A tryptophan on a helix sits at the center of this site, with a tyrosine and two arginines close by. The target is a bacterial RusA family crossover junction endodeoxyribonuclease, and the binder is an antibody Fv. All structures and outcomes here come from computation, and none has been checked by experiment.

Target sequence: MTSAVWDKRTFLRKILDKDDATVALVFEVPGDPKPYSPAKKGPFGWYDPRSPEKETARWYFRVQYSLPPIRKAVAVGFVFEMPIPKSWSKKKRKAAANGEMPHQTKPDIDNLIKLIADCMKGIVLRDDNQIAKLSPEPVKKYSEKPKTTIWVTEL

Starting design: VH: QVQLVQSGAEVKKPGASVKVSCKASGYDDDDALLHWVRQAPGQGLEWMGETLLWTDKPTYNEKFKGKATMTRDTSTSTAYMELSSLRSEDTAVYYCTIRNLRRFRLNYWGQGTLVTVSS VL: DIVMTQTPLSLSVTPGQPASISCRSSQSLLDDDMGNMLEWYLQKPGQSPKLLIYKASNRASGVPDRFSGSGSGTGFTLKISRVEAEDVGVYYCFQLKFRPLTFGGGTKLEIK

The predicted pose of the binder on its target:
Amino acid sequence: MTSAVWDKRTFLRKILDKDDATVALVFEVPGDPKPYSPAKKGPFGWYDPRSPEKETARWYFRVQYSLPPIRKAVAVGFVFEMPIPKSWSKKKRKAAANGEMPHQTKPDIDNLIKLIADCMKGIVLRDDNQIAKLSPEPVKKYSEKPKTTIWVTEL
Amino acid sequence: QVQLVQSGAEVKKPGASVKVSCKASGYDDDDALLHWVRQAPGQGLEWMGETLLWTDKPTYNEKFKGKATMTRDTSTSTAYMELSSLRSEDTAVYYCTIRNLRRFRLNYWGQGTLVTVSS
Amino acid sequence: DIVMTQTPLSLSVTPGQPASISCRSSQSLLDDDMGNMLEWYLQKPGQSPKLLIYKASNRASGVPDRFSGSGSGTGFTLKISRVEAEDVGVYYCFQLKFRPLTFGGGTKLEIK
């Protein structure tokens, strides 16, 4: 079975063809996707080890979204483009880049979703409890240019 | 080191267009904002809009929608701002500036491009 | 649009003396994760603006420690502990929380 190369335009076309009359808002966060991590104990008490990543991601959302937070229920889609390990052979890295290898290592996709959803709260969404549906299906895949793409559709 | 080099001064008649360039040498990150800022003679700074370098999407200050068009040639790391239907009140120095979103303490400005619109 | 109001409009200072510039925003610039989304710039005569302070209180690269920023929410202050001749120019506050991004009207600093 030949793996199709994932393509943003093909993905968006599938969204528009599936009875969705509204145009999705699309956000992009450059850089390696990072997972949620619980608070950790440090020399000065408890801290959030992902505070710098949240700070950066919230900046990316804020520069892309200037309206009041959405108050309605939403469907949210995610594509996490993960870095290809530099230690892999040239052949293996090319196979990963072409979409021929599923991403099956850490971080867990649910922790990736949790971090990004937290970053949208107060900016794009009033609260992440508004996420009633994960659509299109979340994807975690390899890429030569790591980033996260997020679609938000009012229901 | 990062340098933003802008195109030279322009003198235009009312109704003409001008295209200002901003070349970022030594800058290869795609996680930054490139802003355009204008300053009329003797006046303060005014934000015109930005280009998100990771999407190449422009976001305009509403005041300049229809007046300004922001584009980028990624192969040359050059941003452009075109001003259409020039009027005398468009006379200003136009700056490009890069805001790196991961290294907030670093901020780069072009030298400015004077655009003069006169009869 | 967020209005940024600077006071004073101009300031004349004897070298070696302190200076203080105020900036007030029409809405809070404080973000729970990002902190205060407020910057200070200096534009020296004939030059491009230069970043002095980011996130209200952090000095940018290469900025002397006589410059300090303080404040939170809607009220911010830039202080120069001892003004030098090279500090002459126009100081601008700038907010990054809300689009369109907006500058304050500027404060001109001169030497007596």
């Amino acid at each position: 079975m030949t793996s199709a190369v994932w393509d943003k335009r093909t993905f968006l076309r599938k969204i528009l063809d599936k009875d969705d009359a509204t145009v999705a808002l699309v956000f992009e966060v450059p850089g390696d996707p990072k997972p949620y991590s619980p608070a950790k104990k440090g020399p000065f008490g408890w801290y959030d080890p992902r505070s710098p990543e949240k700070e950066t991601a919230r900046w990316y959302f804020r520069v892309q979204y200037s309206l009041p937070p959405i108050r309605k229920a939403v469907a949210v889609g995610f594509v996490f483009e993960m870095p290809i390990p530099k230690s892999w052979s040239k052949k293996k890295r090319k196979a990963a880049a072409n979409g021929e290898m599923p991403h099956q290592t850490k971080p867990d996709i649910d922790n990736l979703i949790k971090l990004i959803a937290d970053c949208m709260k107060g900016i794009v969404l009033r609260d992440d409890n508004q996420i009633a549906k994960l659509s299109p299906e979340p994807v975690k895949k390899y890429s030569e240019k790591p980033k996260t793409t997020i679609w938000v559709t009012e229901l | 080191q990062v340098q933003l080099v802008q195109s030279g001064a322009e003198v235009k008649k009312p109704g003409a267009s001008v295209k200002v360039s901003c070349k970022a040498s030594g800058y290869d990150d795609d996680d930054a904002l490139l802003h355009w800022v204008r300053q009329a003679p003797g006046q303060g700074l005014e934000w015109m809009g930005e280009t998100l370098l990771w999407t190449d999407k422009p976001t305009y200050n509403e005041k300049f929608k229809g007046k300004a068009t922001m584009t980028r040639d990624t192969s040359t790391s050059t941003a452009y701002m075109e001003l259409s239907s020039l009027r005398s009140e468009d006379t200003a120095v136009y700056y490009c500036t890069i805001r790196n979103l991961r290294r907030f303490r670093l901020n780069y400005w072009g030298q400015g491009t004077l655009v003069t619109v006169s009869s | 649009d967020i209005v940024m109001t600077q006071t004073p409009l101009s300031l004349s200072v004897t070298p070696g003396q302190p200076a203080s510039i105020s900036c007030r925003s029409s809405q809070s610039l404080l973000d729970d994760d990002m902190g205060n989304m407020l910057e200070w710039y200096l534009q020296k005569p004939g030059q491009s603006p230069k970043l002095l302070i980011y996130k209200a209180s952090n000095r940018a690269s290469g900025v002397p420690d006589r410059f300090s920023g303080s404040g939170s929410g809607t009220g911010f202050t830039l202080k120069i502990s001892r003004v030098e001749a090279e500090d002459v120019g126009v100081y601008y506050c700038f907010q990054l929380k809300f689009r369109p991004l907006t500058f304050g009207g500027g404060t001109k600093l001169e030497i007596k």

Numbering is sequential along each chain. Binder residues carry the label VH or VL, and unlabeled residues belong to the target. At the start, CDR-H3 and CDR-L1 surround Trp59, CDR-H2 lies against Glu28, Pro30, Tyr60, Val63 and Gln64, and CDR-L1 aspartates pair with Arg58 and Arg62. Each mutant is made from the best design so far, called the working design, and compared with it.

The first mutant combines VH D31L/VL D33E. VH Asp31 rests on Pro30 and makes a backbone hydrogen bond to Tyr60, while VL Asp33 forms a salt bridge with Arg58. The pair underperforms in silico and is dropped. No reliable pose emerges, so the contacts cannot say which mutation is responsible.

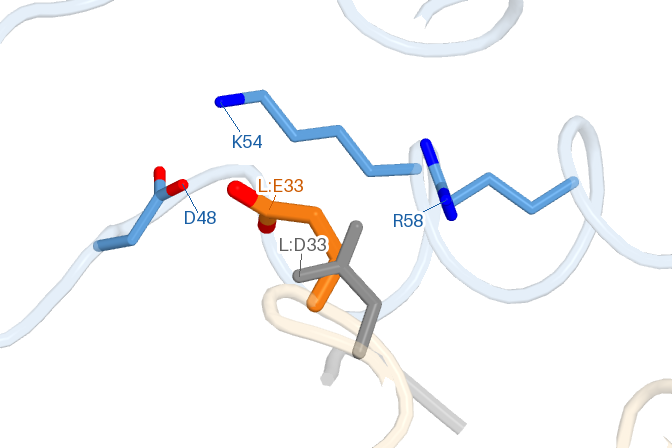
VL D33E is shown with the old side chain in gray, the new one in orange, and target Asp48, Lys54 and Arg58 in blue. Dashes in these pictures mark polar contacts in a single prediction; the text counts only contacts that most of the models share.

Next comes VH F104Y/VL L96P. VH Phe104 in CDR-H3 lies against Trp59, which VL Leu96 in CDR-L3 only grazes. Predicted binding is improved, and both mutations enter the working design. VH Tyr104 hydrogen bonds to Trp59, while VL Pro96 remains a marginal contact. The added hydroxyl is a plausible cause, though neither mutation is tested alone.

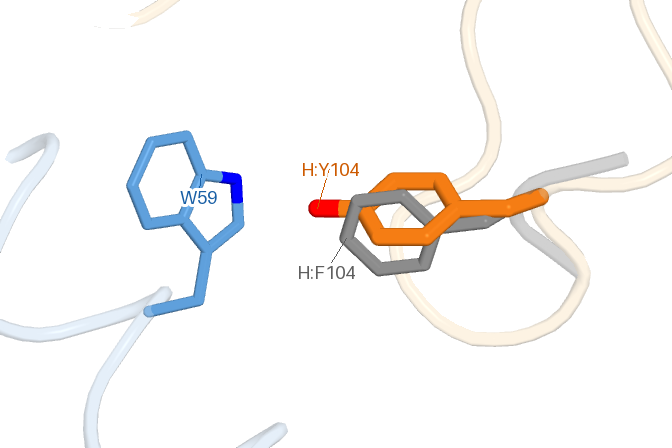
VH F104Y is shown beside target Trp59.

VH L101I alters a CDR-H3 leucine that touches both Trp59 and Tyr60. It is expected to hurt, so leucine stays. Isoleucine reaches the same rings, but the hydrogen bonds from VH Asp31 to Tyr60 and from VH Tyr104 to Trp59 disappear. Branching nearer the backbone may nudge the neighbors out of place.

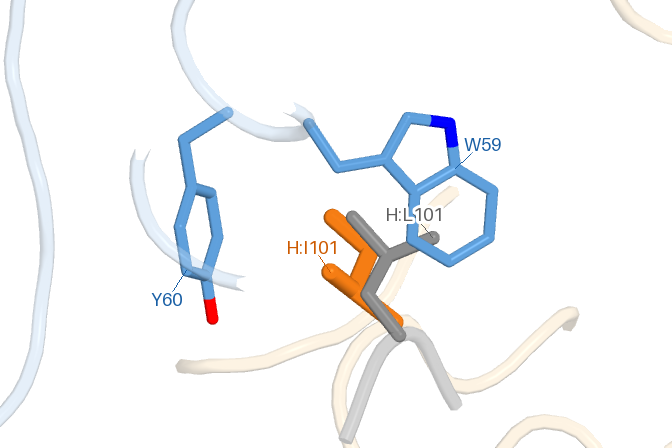
VH L101I appears with target Trp59 and Tyr60.

In CDR-H1, VH L33F enlarges a residue in contact with Val63. This mutant is far inferior by the score and is discarded. Its placement is uncertain, but a rigid ring may be too large for the space beside the helix.

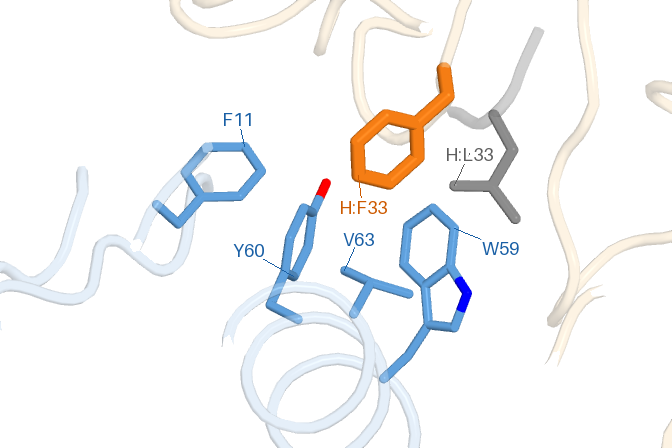
VH L33F is drawn among target Phe11, Trp59, Tyr60 and Val63.

VH L101F puts an aromatic ring where leucine meets Trp59 and Tyr60. Predicted binding is sharply reduced, and leucine is retained. The complex has no dependable pose. Taken with the isoleucine result, this suggests that the position needs a particular shape as well as hydrophobicity.

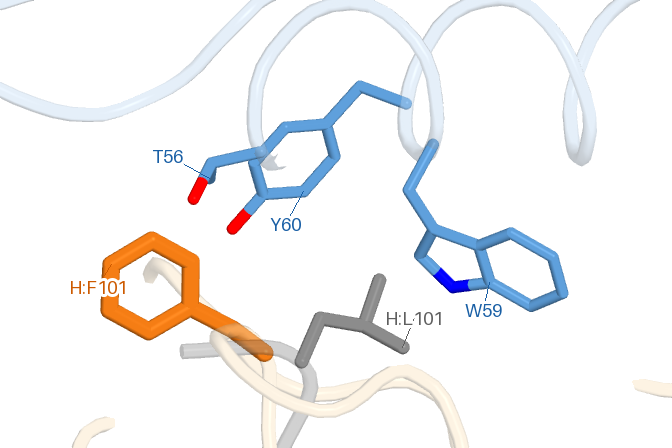
VH L101F is shown near target Thr56, Trp59 and Tyr60.

VH L101Y/VL D32W changes that same leucine along with a CDR-L1 aspartate that has no steady target contact. The mutant underperforms badly in silico and is set aside, with its binding geometry unresolved. Crowding at VH position 101 would fit the phenylalanine result, although the new tryptophan may contribute.

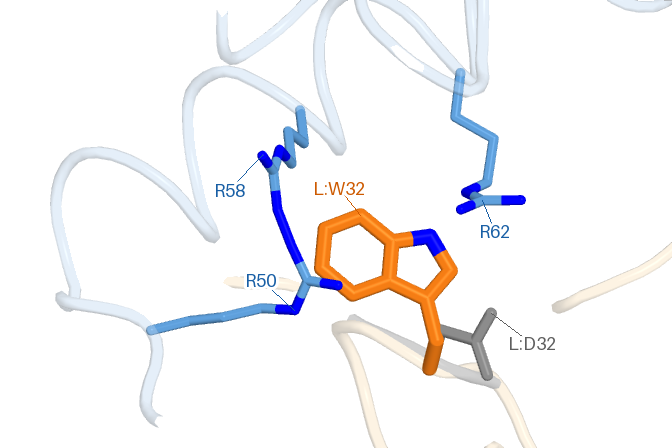
VL D32W is laid onto the earlier design's pose, near target Arg50, Arg58 and Arg62.

VH D30E lengthens a CDR-H1 aspartate that forms a salt bridge with Lys145. The mutation is predicted to weaken binding and is not kept. No trustworthy pose shows why. Since the charge is preserved, the extra reach or flexibility is the likelier cause.

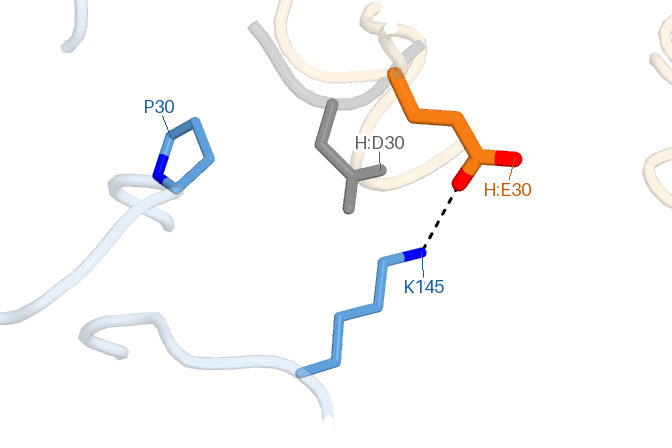
VH D30E appears with target Pro30 and Lys145.

In CDR-H2, VH L52K replaces a leucine that leans on Gln64. It is expected to hurt considerably, and the working design stands. The lysine cannot be placed with confidence, but partly burying a charge in a leucine's place would probably be costly.

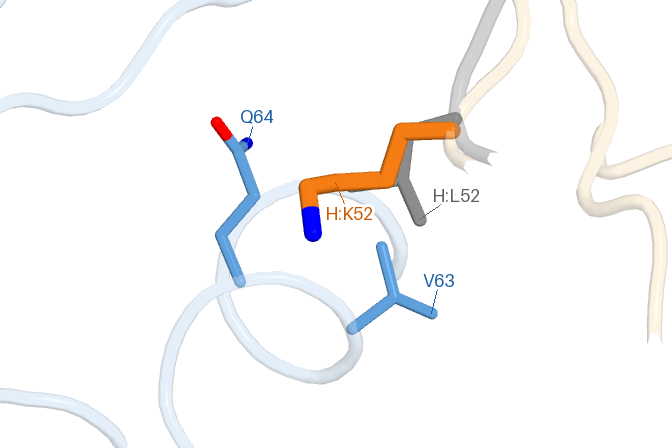
VH L52K is drawn beside target Val63 and Gln64.

VL P96D changes the proline at the edge of Trp59. By the score it is much inferior, so proline remains. Here too the pose is uncertain. Leucine and proline are both accommodated, which suggests that a carboxylate suits the surroundings of the indole poorly, even where direct contact is slight.

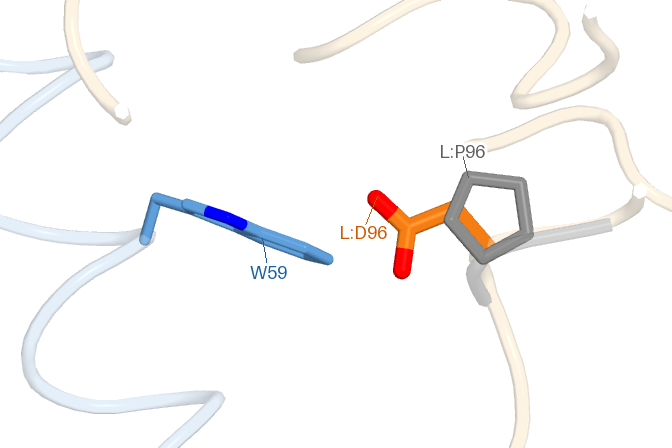
VL P96D is overlaid on the earlier design's pose, next to target Trp59.

VH W54F/K57R makes two changes in CDR-H2. VH Trp54 hydrogen bonds to the Glu28 backbone and spreads over Glu28, Pro30, Tyr60, Val63 and Gln64, whereas VH Lys57 has no lasting contact. The mutant outperforms the working design in silico and replaces it. VH Phe54 settles on Glu28, Pro30 and Lys147, and VH Arg57 finds no steady partner. The pose shifts, so that Tyr60 gains packing from VH Asp31 and VH Leu52 and loses contact with VH Arg102. The smaller ring may let the Fv seat better, although the arginine's share cannot be separated.

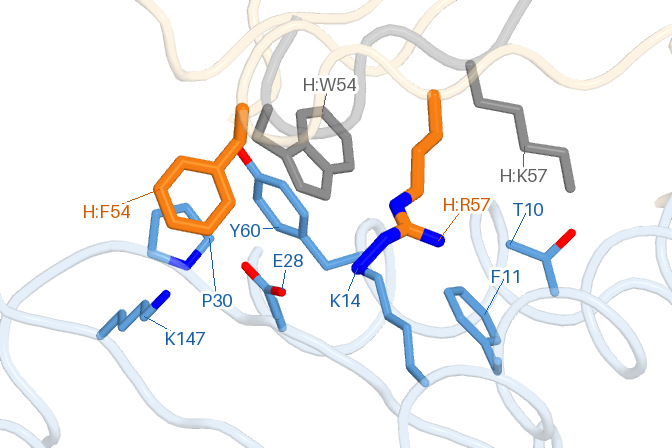
VH W54F/K57R is shown with target residues including Glu28, Pro30, Tyr60 and Lys147.

VH R99S/VL R99Q replaces an arginine in each CDR3. VH Arg99 lies against Trp59, and VL Arg99 against Val63. Predicted binding is reduced, and both arginines stay. VH Ser99 loses hold of the target, and VL Gln99 touches Ser66. In the shifted pose VH Arg57 gains a salt bridge with Glu28, but CDR-H3 loses hydrogen bonds to Pro30 and Glu55. One or both arginines probably matter as long packing surfaces.

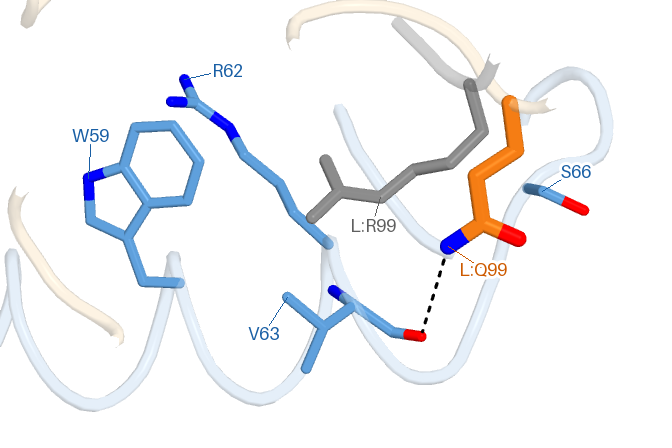
VL R99Q appears with target Trp59, Arg62, Val63 and Ser66.

In VH D31M/E50V, the outgoing aspartate touches and hydrogen bonds to Tyr60, and the CDR-H2 glutamate just brushes Val63. The pair is predicted to weaken binding greatly and is rejected. No clear pose results. Both mutants with a hydrophobic residue at VH position 31 fare poorly, hinting at a polar preference, but each carries a second mutation.

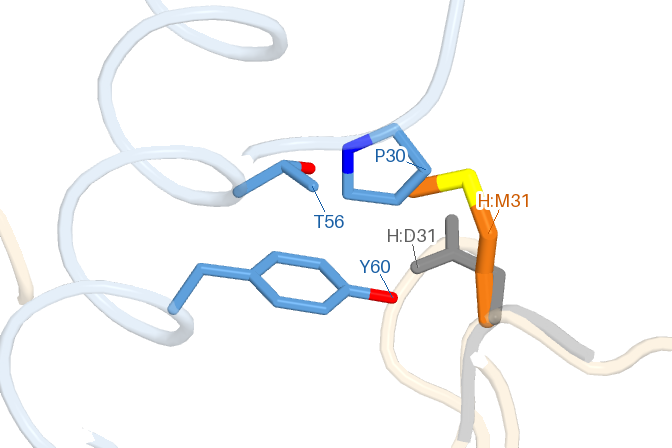
VH D31M is laid onto the earlier design's pose, with target Pro30, Thr56 and Tyr60.

VL D33I exchanges the CDR-L1 aspartate paired with Arg58 for a branched hydrocarbon. It is expected to help and is carried forward. VL Ile33 nestles against Lys54, Glu55, Arg58 and Cys119, and VL Asp31 now touches Arg58. Across the interface, VH Asp30 takes over from VH Asp31 in hydrogen bonding to Tyr60. Charged side chains have nonpolar stems, and covering these apparently outweighs an exposed salt bridge. The glutamate tried earlier, in a double mutant, would be less suited to that role.

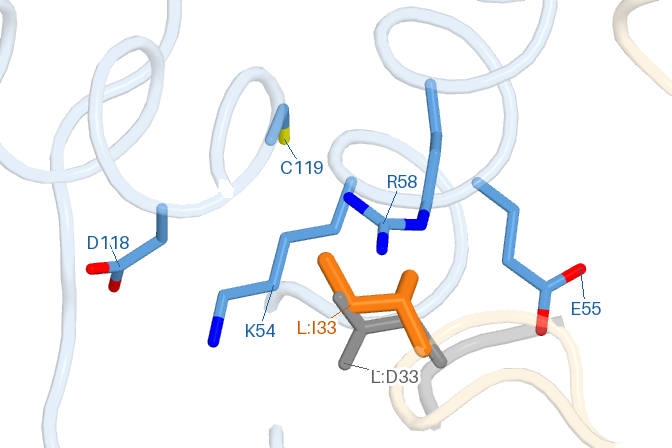
VL D33I is drawn among target Lys54, Glu55, Arg58, Asp118 and Cys119.

VH L52F/Y104I alters a leucine now touching Tyr60, Val63 and Gln64, and a tyrosine resting on Trp59. In silico it underperforms by a wide margin, and neither mutation is kept. VH Phe52 holds the leucine's contacts and adds Pro30, but VH Ile104 leaves Trp59 and scarcely reaches Glu55. VH Arg99 also loses Trp59. Uncovering this tryptophan is a likely cost, though the larger ring at VH position 52 could share the blame.

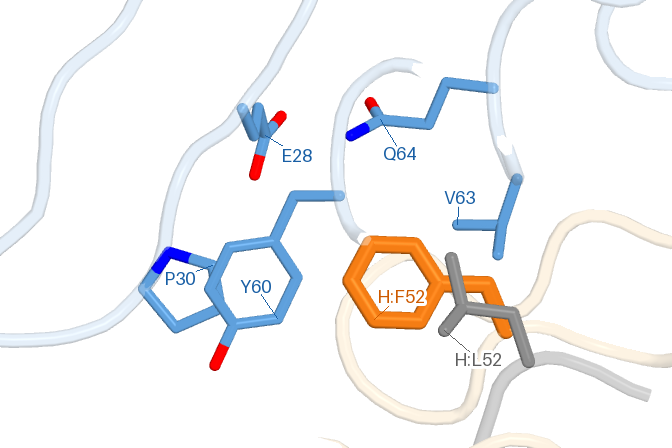
VH L52F is shown with target Glu28, Pro30, Tyr60, Val63 and Gln64.

VL M34L changes a CDR-L1 methionine lying across Glu55, Arg58 and Trp59. The mutant is superior by the score and becomes the working design. Leucine keeps the same partners, and VH Tyr104 gains a hydrogen bond to Glu55. However, VH Asp30 loses its salt bridge with Lys145, and VL Lys97 trades a hydrogen bond to Arg62 for a close approach of like charges. These mixed contacts do not fully explain the result, though the less flexible leucine may be cheaper to hold in place.

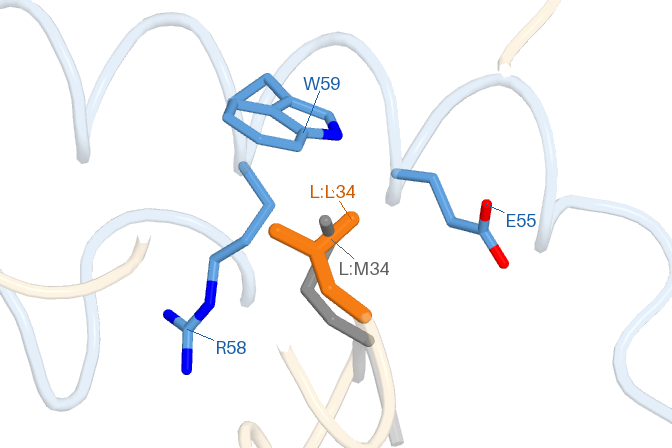
VL M34L appears beside target Glu55, Arg58 and Trp59.

The best design overall therefore carries VH W54F/K57R/F104Y and VL D33I/M34L/L96P. Its predicted binding is greatly improved over the start, and its interface is modelled with confidence.

Final design: VH: QVQLVQSGAEVKKPGASVKVSCKASGYDDDDALLHWVRQAPGQGLEWMGETLLFTDRPTYNEKFKGKATMTRDTSTSTAYMELSSLRSEDTAVYYCTIRNLRRYRLNYWGQGTLVTVSS VL: DIVMTQTPLSLSVTPGQPASISCRSSQSLLDDILGNMLEWYLQKPGQSPKLLIYKASNRASGVPDRFSGSGSGTGFTLKISRVEAEDVGVYYCFQPKFRPLTFGGGTKLEIK

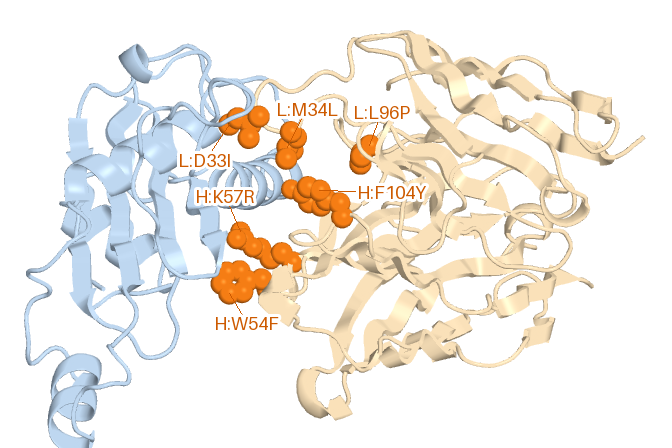
The final complex has the target in pale blue, the binder in pale orange, and the side chains that differ from the start as orange spheres.

The predictions favor a binder that encloses Trp59, using VH Arg99, VH Leu101 and VH Tyr104 together with the nonpolar VL Leu34, VL Met37 and VL Pro96. Leucines at VH positions 33, 52 and 101 suit the helix face running through Tyr60 and Val63, while a modest aromatic ring at VH position 54 covers Glu28 to Pro30. Around Arg58 and Arg62 the preference is mixed, with VL Asp31 and VL Asp32 supplying salt bridges and VL Ile33 supplying hydrophobic packing. Aspartate is also favored at VH position 30 and, less certainly, at VH position 31. The changes to avoid, by these predictions, are aromatic rings at VH positions 33 and 101, isoleucine at VH position 101, charges like those tried at VH position 52 and VL position 96, and smaller CDR-H3 side chains that leave Trp59 uncovered.